# Mutating a minibinder against a DUF7793 protein

The target is a DUF7793 domain-containing protein from Arthrobacter.

Target sequence: MLEEVHSTFDVQLDDDGLMVLTLHRGLSVGAELAQQVVDRLFDLVGDRRVVMLLRIAGVRWATSEVQAVAQTFTPSIALAVLGDGPVDRVLANFFLRIFDDEDFARYFDDEAEARAWLAPHIQRLPLLEVDASVV

Starting binder sequence: SNFPKLSPEEREAVIRMIKRMINILEDVVEEILEDTESEREREEVREVGREILEFLLMLLSEAENQ

Predicted structure:
Amino acid sequence: MLEEVHSTFDVQLDDDGLMVLTLHRGLSVGAELAQQVVDRLFDLVGDRRVVMLLRIAGVRWATSEVQAVAQTFTPSIALAVLGDGPVDRVLANFFLRIFDDEDFARYFDDEAEARAWLAPHIQRLPLLEVDASVV
Amino acid sequence: SNFPKLSPEEREAVIRMIKRMINILEDVVEEILEDTESEREREEVREVGREILEFLLMLLSEAENQ
């Protein structure tokens, strides 16, 4: 039996609440991939909130599935979308402006700038253990 | 008989949304072209912008003809 399970994306959650989601080059993002991403994010974070860096270089979006892609952002209090070149910038900015929340999400073409923008948001995450509710 | 059609109110909401998306696209493309110096990259921006616009115009035509 062949095992064809391989990642079409990578997800890492750092100790400080930074989630790095990397979509592999050459993918078409649609409802099926978006659902796989959402399922993986839920497995990693559960009900917790995170700050997200989303790398999309070279990915193609299906316009009919924009809502499914938006579900991948659900656990985030801030989202930096990292792309490469002006085509990615058009696609990402068009998508992000439909949702019209500049305090929530922003596009970058430089990872250092994206991470600098995210840093204050990471500091705002509740890093608190829940003090009393779990004994 | 046939599948349900949009109510007039629903049709108008869809038309407004598509028109908003077209306005957003035009603003985004214009802004990015202002920051793009390479003529090759400018052509790529225009091409992707045109592709999205043609899709949105098709959707608008369908919504207006329901």
């Amino acid at each position: 039996m062949l095992e064809e399970v391989h990642s079409t994306f990578d997800v890492q959650l750092d100790d400080d609440g930074l989630m790095v989601l990397t979509l592999h080059r050459g993918l078409s993002v649609g409802a099926e991939l978006a659902q796989q991403v959402v399922d993986r994010l839920f497995d990693l974070v559960g009900d917790r909130r995170v700050v997200m860096l989303l790398r999309i270089a070279g990915v193609r979006w299906a316009t009919s599935e924009v809502q499914a892609v938006a579900q991948t952002f659900t656990p985030s209090i801030a989202l930096a979308v990292l792309g490469d070149g002006p085509v990615d910038r058009v696609l990402a900015n068009f998508f992000l402006r439909i949702f019209d929340d500049e305090d929530f999400a922003r596009y970058f073409d430089d990872e250092a700038e994206a991470r600098a923008w995210l840093a204050p948001h990471i500091q705002r995450l509740p890093l608190l253990e829940v003090d009393a509710s779990v004994v | 008989s046939n599948f349900p059609k949009l109510s007039p109110e629903e049709r108008e909401a869809v038309i407004r949304m598509i028109k908003r998306m077209i306005n957003i696209l035009e603003d985004v493309v214009e802004e990015i072209l202002e920051d793009t110096e390479s003529e090759r990259e400018r052509e790529e921006v225009r091409e992707v912008g045109r592709e999205i616009l043609e899709f949105l115009l098709m959707l608008l035509s369908e919504a207006e003809n329901q």

Every structure and outcome here comes from computation, not from experiment.

## 1. V48Y and M58A

On the binder's second helix, V48 rests against target V87, V90 and L91, while M58 makes no lasting contact. With V48Y and M58A, engagement with the target is predicted to improve, and this mutant becomes the working design.

Y48 keeps all three contacts, reaches target R60 and hydrogen-bonds to the backbone of target W61. A58 stays out of the interface, so the likelier source of the gain is the tyrosine, which bridges a target helix and the neighboring loop.

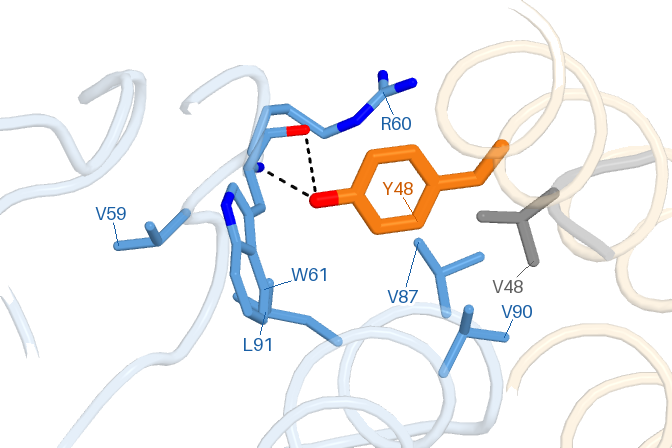
V48Y beside target R60, W61, V87, V90 and L91, with the old side chain gray, the new one orange and target residues blue. Each close-up shows one of several predicted models, with close polar atoms joined by dashes; only those that persist from model to model count as bonds in the text.

## 2. I52V and F55M

Farther along that helix, I52 touches target F94, and F55 lies against target T63 and S64. The I52V/F55M mutant's predicted binding parallels that of the working design, which stays unchanged.

Both new side chains settle against target W61 instead. One set of contacts seems to replace another of similar value.

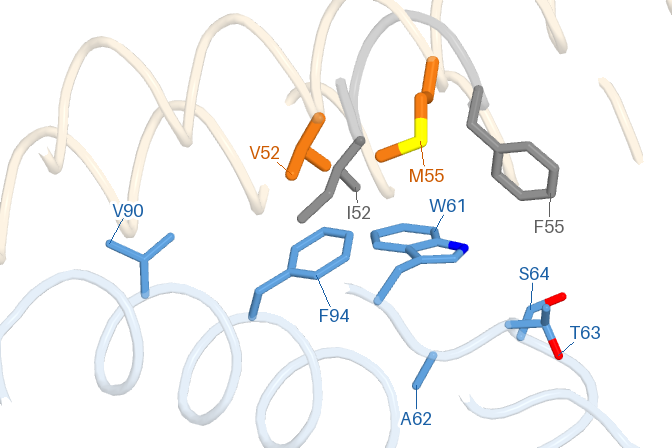
I52V and F55M near target W61, T63, S64 and F94.

## 3. D35N, Y48W and E51A

Binder D35 grazes target R89, Y48 bridges the target's helix and loop, and E51 forms a salt bridge with target R60. With D35N, Y48W and E51A applied, predicted binding falls sharply.

The mutant cannot be placed reliably on the target. Tryptophan may be too bulky here, but two negative charges near target arginines also disappear, so the blame cannot be assigned.

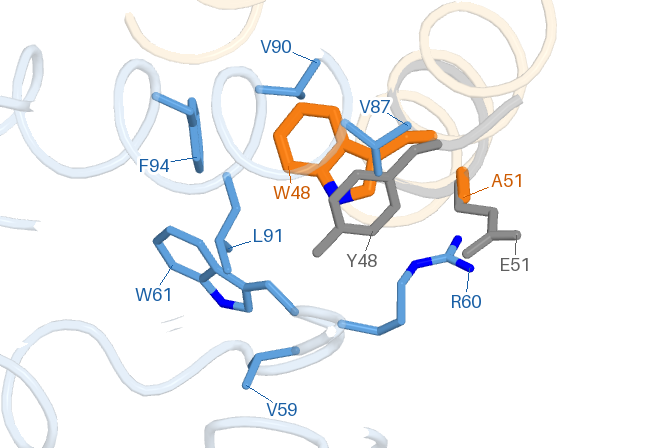
Y48W and E51A, overlaid on the earlier design's pose, near target R60, W61 and V90.

## 4. E44L, Y48N and F55I

On the second helix, E44 brushes target V87, Y48 covers the patch around target V90, and F55 meets target T63 and S64. Assuming the binder acquires E44L, Y48N and F55I, the complex is expected to be far less stable.

No dependable binding mode emerges. Asparagine can hydrogen-bond but lacks tyrosine's reach and nonpolar face, a plausible cause, though the other mutations may contribute.

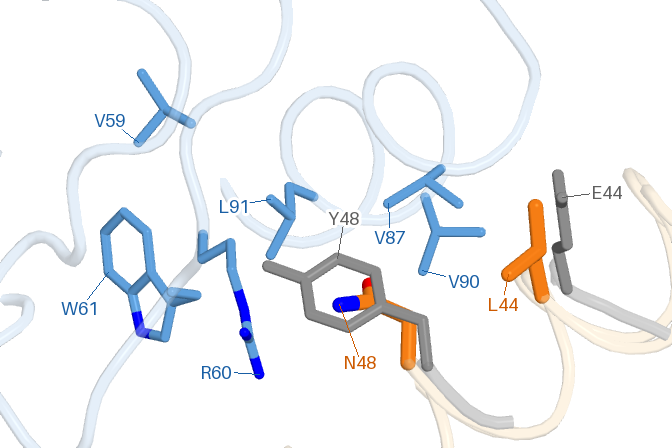
Y48N and E44L near target R60, W61, V87 and V90.

## 5. V45W and Y48R

Binder V45 sits against target P86, V87 and V90, one helical turn from Y48 and its bond to the target loop. If the binder takes on V45W and Y48R, its engagement will likely be severely impaired.

Its placement is again uncertain. Tryptophan could crowd the space that valine fills, while arginine would bring positive charge to a nonpolar patch beside target R60.

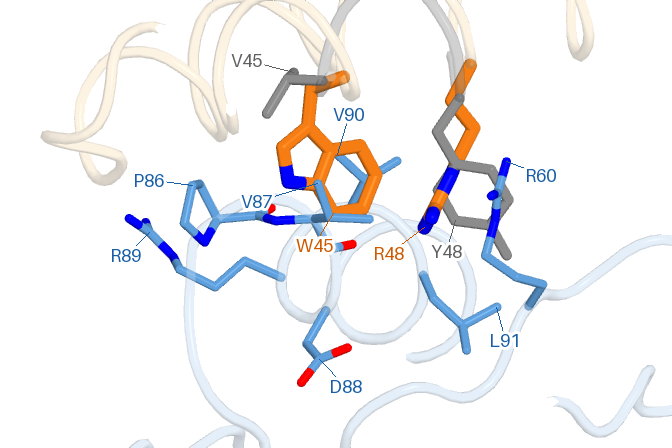
Y48R and V45W, overlaid on the earlier design's pose, near target R60, P86, V87 and V90.

## 6. R20A and F55Y

R20, on the binder's first helix, only skims target R97 and I98, and F55 contacts target T63 and S64. The R20A/F55Y mutant is predicted to bind about as well as the working design, which is retained.

A20 loses touch with the target. Y55 lies against target W61 and T63 and hydrogen-bonds to the T63 backbone. Either both changes matter little or they cancel, so an extra hydrogen bond need not improve a design.

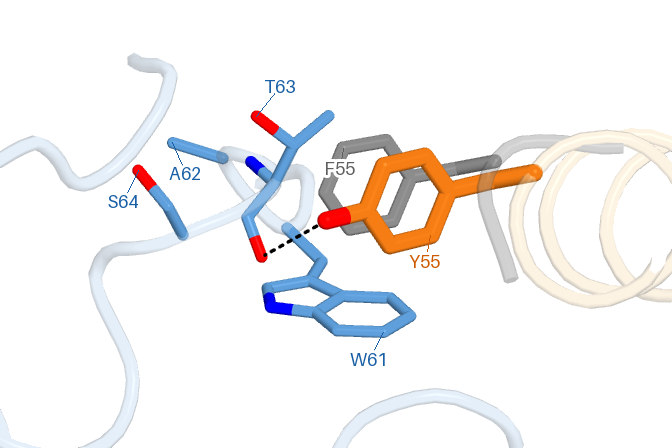
F55Y beside target W61, T63 and S64.

## 7. I32V and Y48F

On the first helix, I32 touches target P86, R89 and V90, while Y48 on the second bonds to the target W61 backbone. With I32V and Y48F applied, binding is presumably maintained, and the working design stands.

V32 keeps the same partners. F48 still covers target V87, V90 and L91, although the hydrogen bond and the binder's E51 salt bridge to target R60 are gone. This suggests that the ring matters more than its hydroxyl.

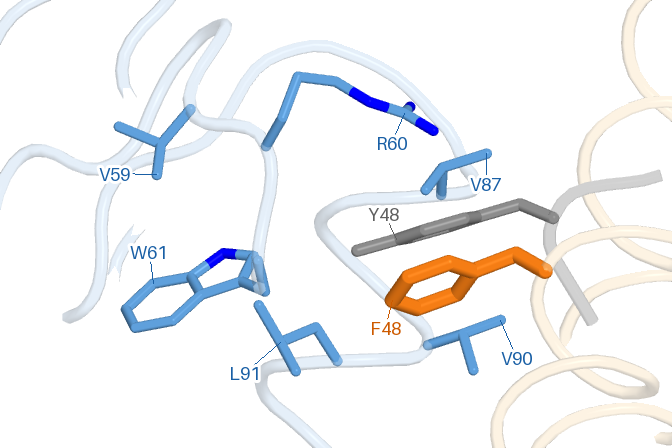
Y48F among target R60, W61, V87, V90 and L91.

## 8. E41V and Y48V

Binder E41 leans on target P86, and Y48 stretches from target L91 to the loop. With E41V and Y48V, the modelled complex is much less stable.

V41 still touches target P86, but V48 reaches only target V87 and V90, and binder I32 and T36 lose their hold on P86. Losing the ring probably hurts. The drop exceeds the gain from the first mutant, so E41V may add to it.

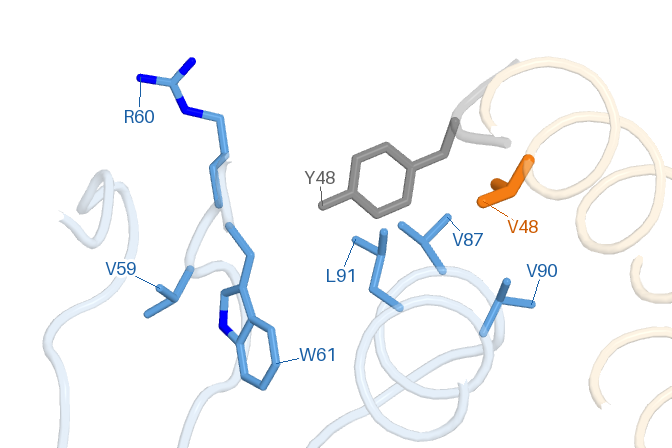
Y48V near target R60, W61, V87, V90 and L91.

## 9. I52V and L56K

I52 and L56, a turn apart on the binder's second helix, both contact target F94. If the binder takes on I52V and L56K, its engagement is predicted to weaken greatly.

V52 now hardly reaches F94, while K56 touches it and hydrogen-bonds to the backbone of target A62. Since I52V was tolerated in mutant 2, suspicion falls on lysine, whose charge may be costly in nonpolar surroundings.

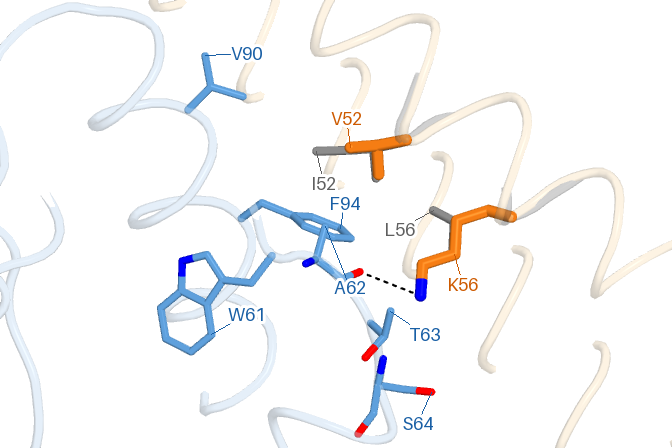
L56K and I52V near target W61, A62 and F94.

## 10. E10Q and L25F

On the first helix, E10 has no persistent target contact, and L25 touches only target F94. The E10Q/L25F mutant outperforms the working design in predicted binding and replaces it.

F25 spans target W61, V90 and F94, while Q10 remains out of contact. A few contacts elsewhere are lost, including binder Y48 with target L91, but the larger ring probably compensates by filling the space between three hydrophobic side chains.

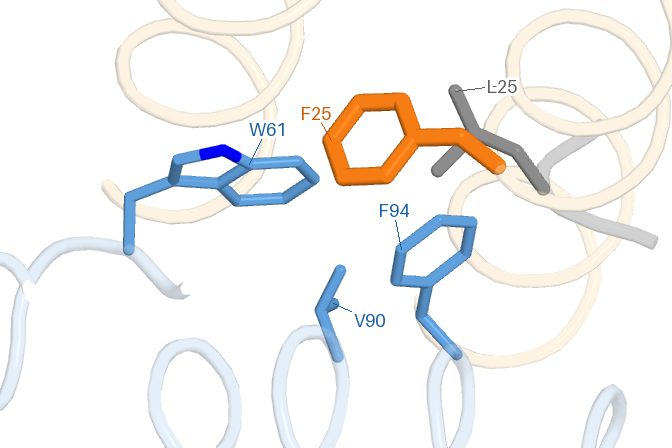
L25F among target W61, V90 and F94.

## 11. I32V and I52V

Binder I32 meets target P86, R89 and V90, and I52 now rests on target W61. With I32V and I52V applied, predicted binding holds steady, and neither mutation is adopted.

Both valines keep their predecessors' partners, so isoleucine's extra carbon appears dispensable at these positions.

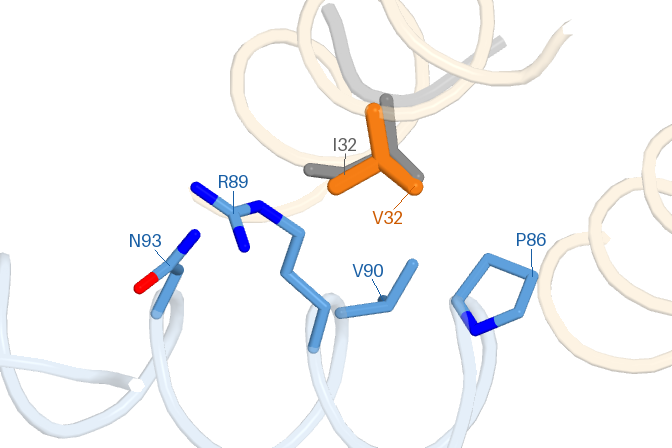
I32V beside target P86, R89 and V90.

## 12. M21V, I32Q and I52M

Binder M21 contacts target S64 and F94, I32 lies on target P86, R89 and V90, and I52 touches target W61. Assuming the binder acquires M21V, I32Q and I52M, the complex is expected to be far less stable.

V21 retains only F94, Q32 keeps the same neighbors, and M52 adds target A62. These contacts do not explain so large a loss. Glutamine's polar amide may suit proline and valine poorly, but no mutant isolates it.

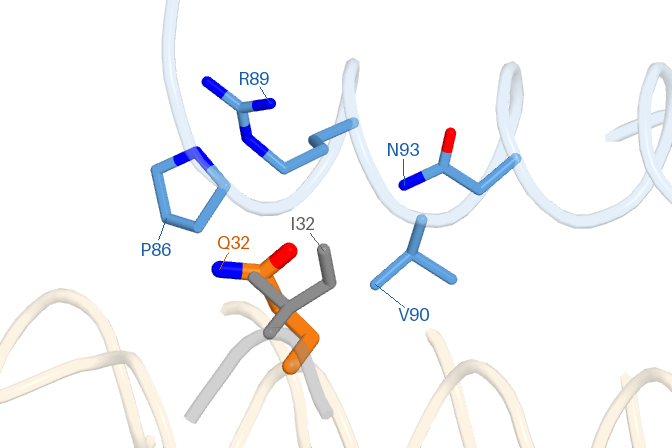
I32Q beside target P86, R89 and V90.

## 13. I24V, I32V and F55M

Binder I24 touches target F94 and R97, I32 sits by target P86, R89 and V90, and F55 now just grazes target W61. If the binder takes on I24V, I32V and F55M, its engagement will likely be enhanced. This mutant is the new working design.

V24 adds target I98, as does binder R20. V32 keeps its partners, and M55 makes fuller contact with target W61. Slimmer side chains may let the helices seat more closely. I32V and F55M each appeared in neutral mutants before, but no single mutation can claim the gain.

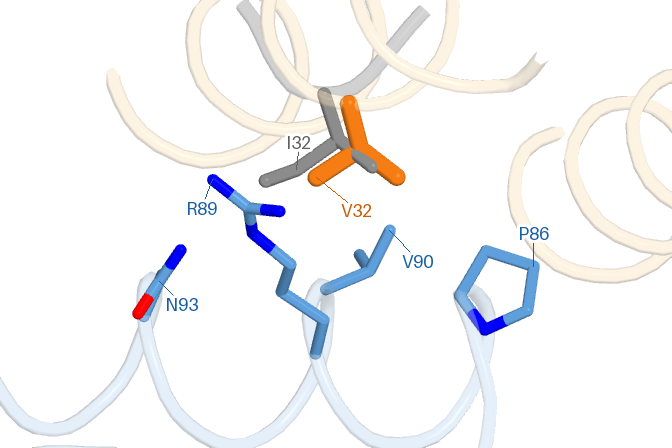
I32V near target P86, R89, V90 and N93.

## 14. V45L and Y48D

Binder V45 touches target P86. Y48 contacts target R60, V87 and V90, with its hydrogen bond now going to the R60 backbone. In predicted binding, the V45L/Y48D mutant falls far short of the working design.

No trustworthy arrangement of the complex is found. Despite the nearby arginine, a short, charged aspartate probably cannot replace a ring lying over two valines. The effect of V45L cannot be separated out.

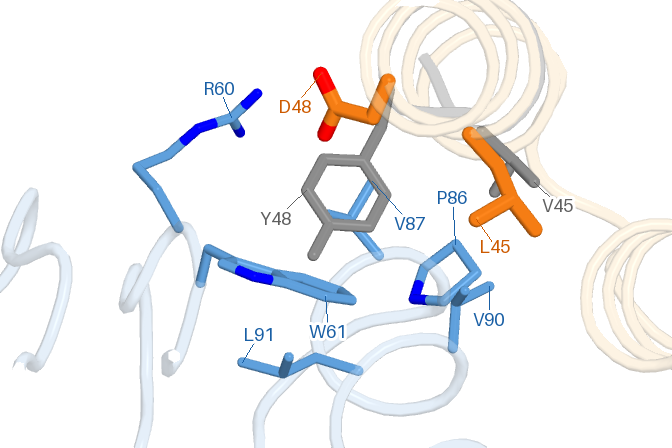
Y48D and V45L, overlaid on the earlier design's pose, near target R60, P86, V87 and V90.

## 15. R20L, T36M and Y48L

Binder R20 rests on target I98, T36 in the connecting loop touches target P86, and Y48 spans target R60, V87 and V90. With R20L, T36M and Y48L applied, binding is presumably much reduced.

The binder's position is left unresolved. Leucine is nonpolar but lacks a flat ring, so hydrophobicity alone may not suffice at 48, although the other two mutations cloud that inference.

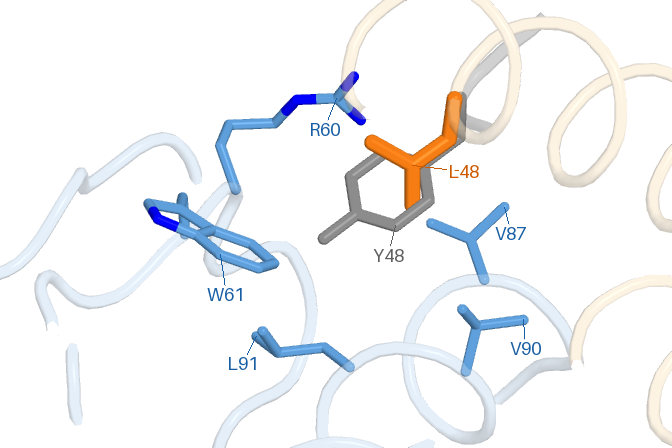
Y48L, overlaid on the earlier design's pose, near target R60, V87 and V90.

## 16. R20H and F25I

On the first helix, R20 contacts target I98, and F25 spans target W61, V90 and F94. Assuming the binder acquires R20H and F25I, the complex is expected to be less stable.

H20 scarcely reaches I98, and I25 keeps only F94, as the original leucine did. This supports the value of a ring at 25, though R20H may share the cost.

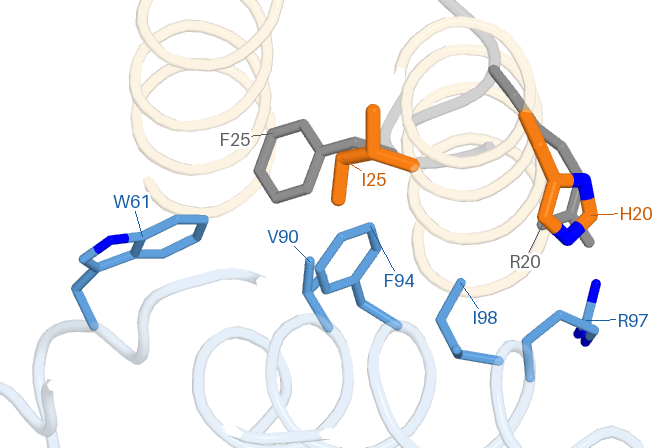
F25I and R20H near target W61, V90, F94 and I98.

## The final design and what the target favors

The best design is mutant 13, which carries E10Q, I24V, L25F, I32V, V48Y, F55M and M58A. Its interface is modelled with confidence, and it is predicted to bind far better than the starting binder.

Final sequence: SNFPKLSPEQREAVIRMIKRMINVFEDVVEEVLEDTESEREREEVREYGREILEMLLALLSEAENQ

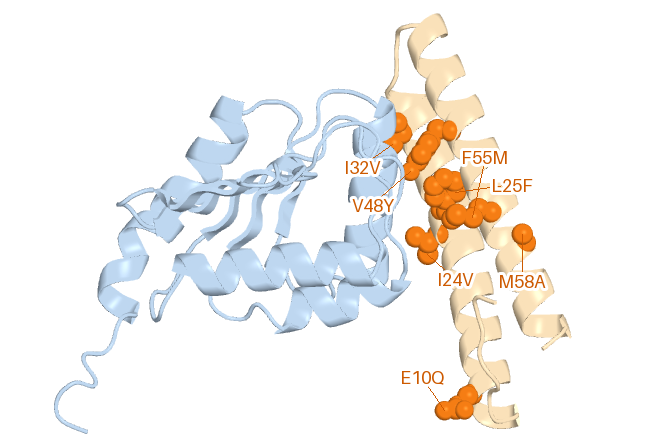
The final complex, with the target pale blue, the binder pale orange and side chains that differ from the start as orange spheres.

The predictions favor two aromatic anchors on the binder. Position 48 suits tyrosine or phenylalanine over target V87 and V90, and position 25 suits phenylalanine between target W61, V90 and F94.

Around them, the predictions favor modest nonpolar side chains: methionine at 21 against target F94, valines at 24, 28, 32 and 45 along the target surface from P86 to I98, and isoleucine or valine at 52 against target W61. Position 55 tolerates methionine, phenylalanine or tyrosine. At the rim, binder E31, D35 and E51 pair with target R97, R89 and R60, though none is tested alone.

Above all, the predictions argue against other residues at 48, where every mutant trading tyrosine for tryptophan or a nonaromatic side chain fares far worse. They also caution against isoleucine at 25, glutamine at 32, bulk at 45 and lysine at 56. Each of these warnings is an inference from mutants carrying several changes.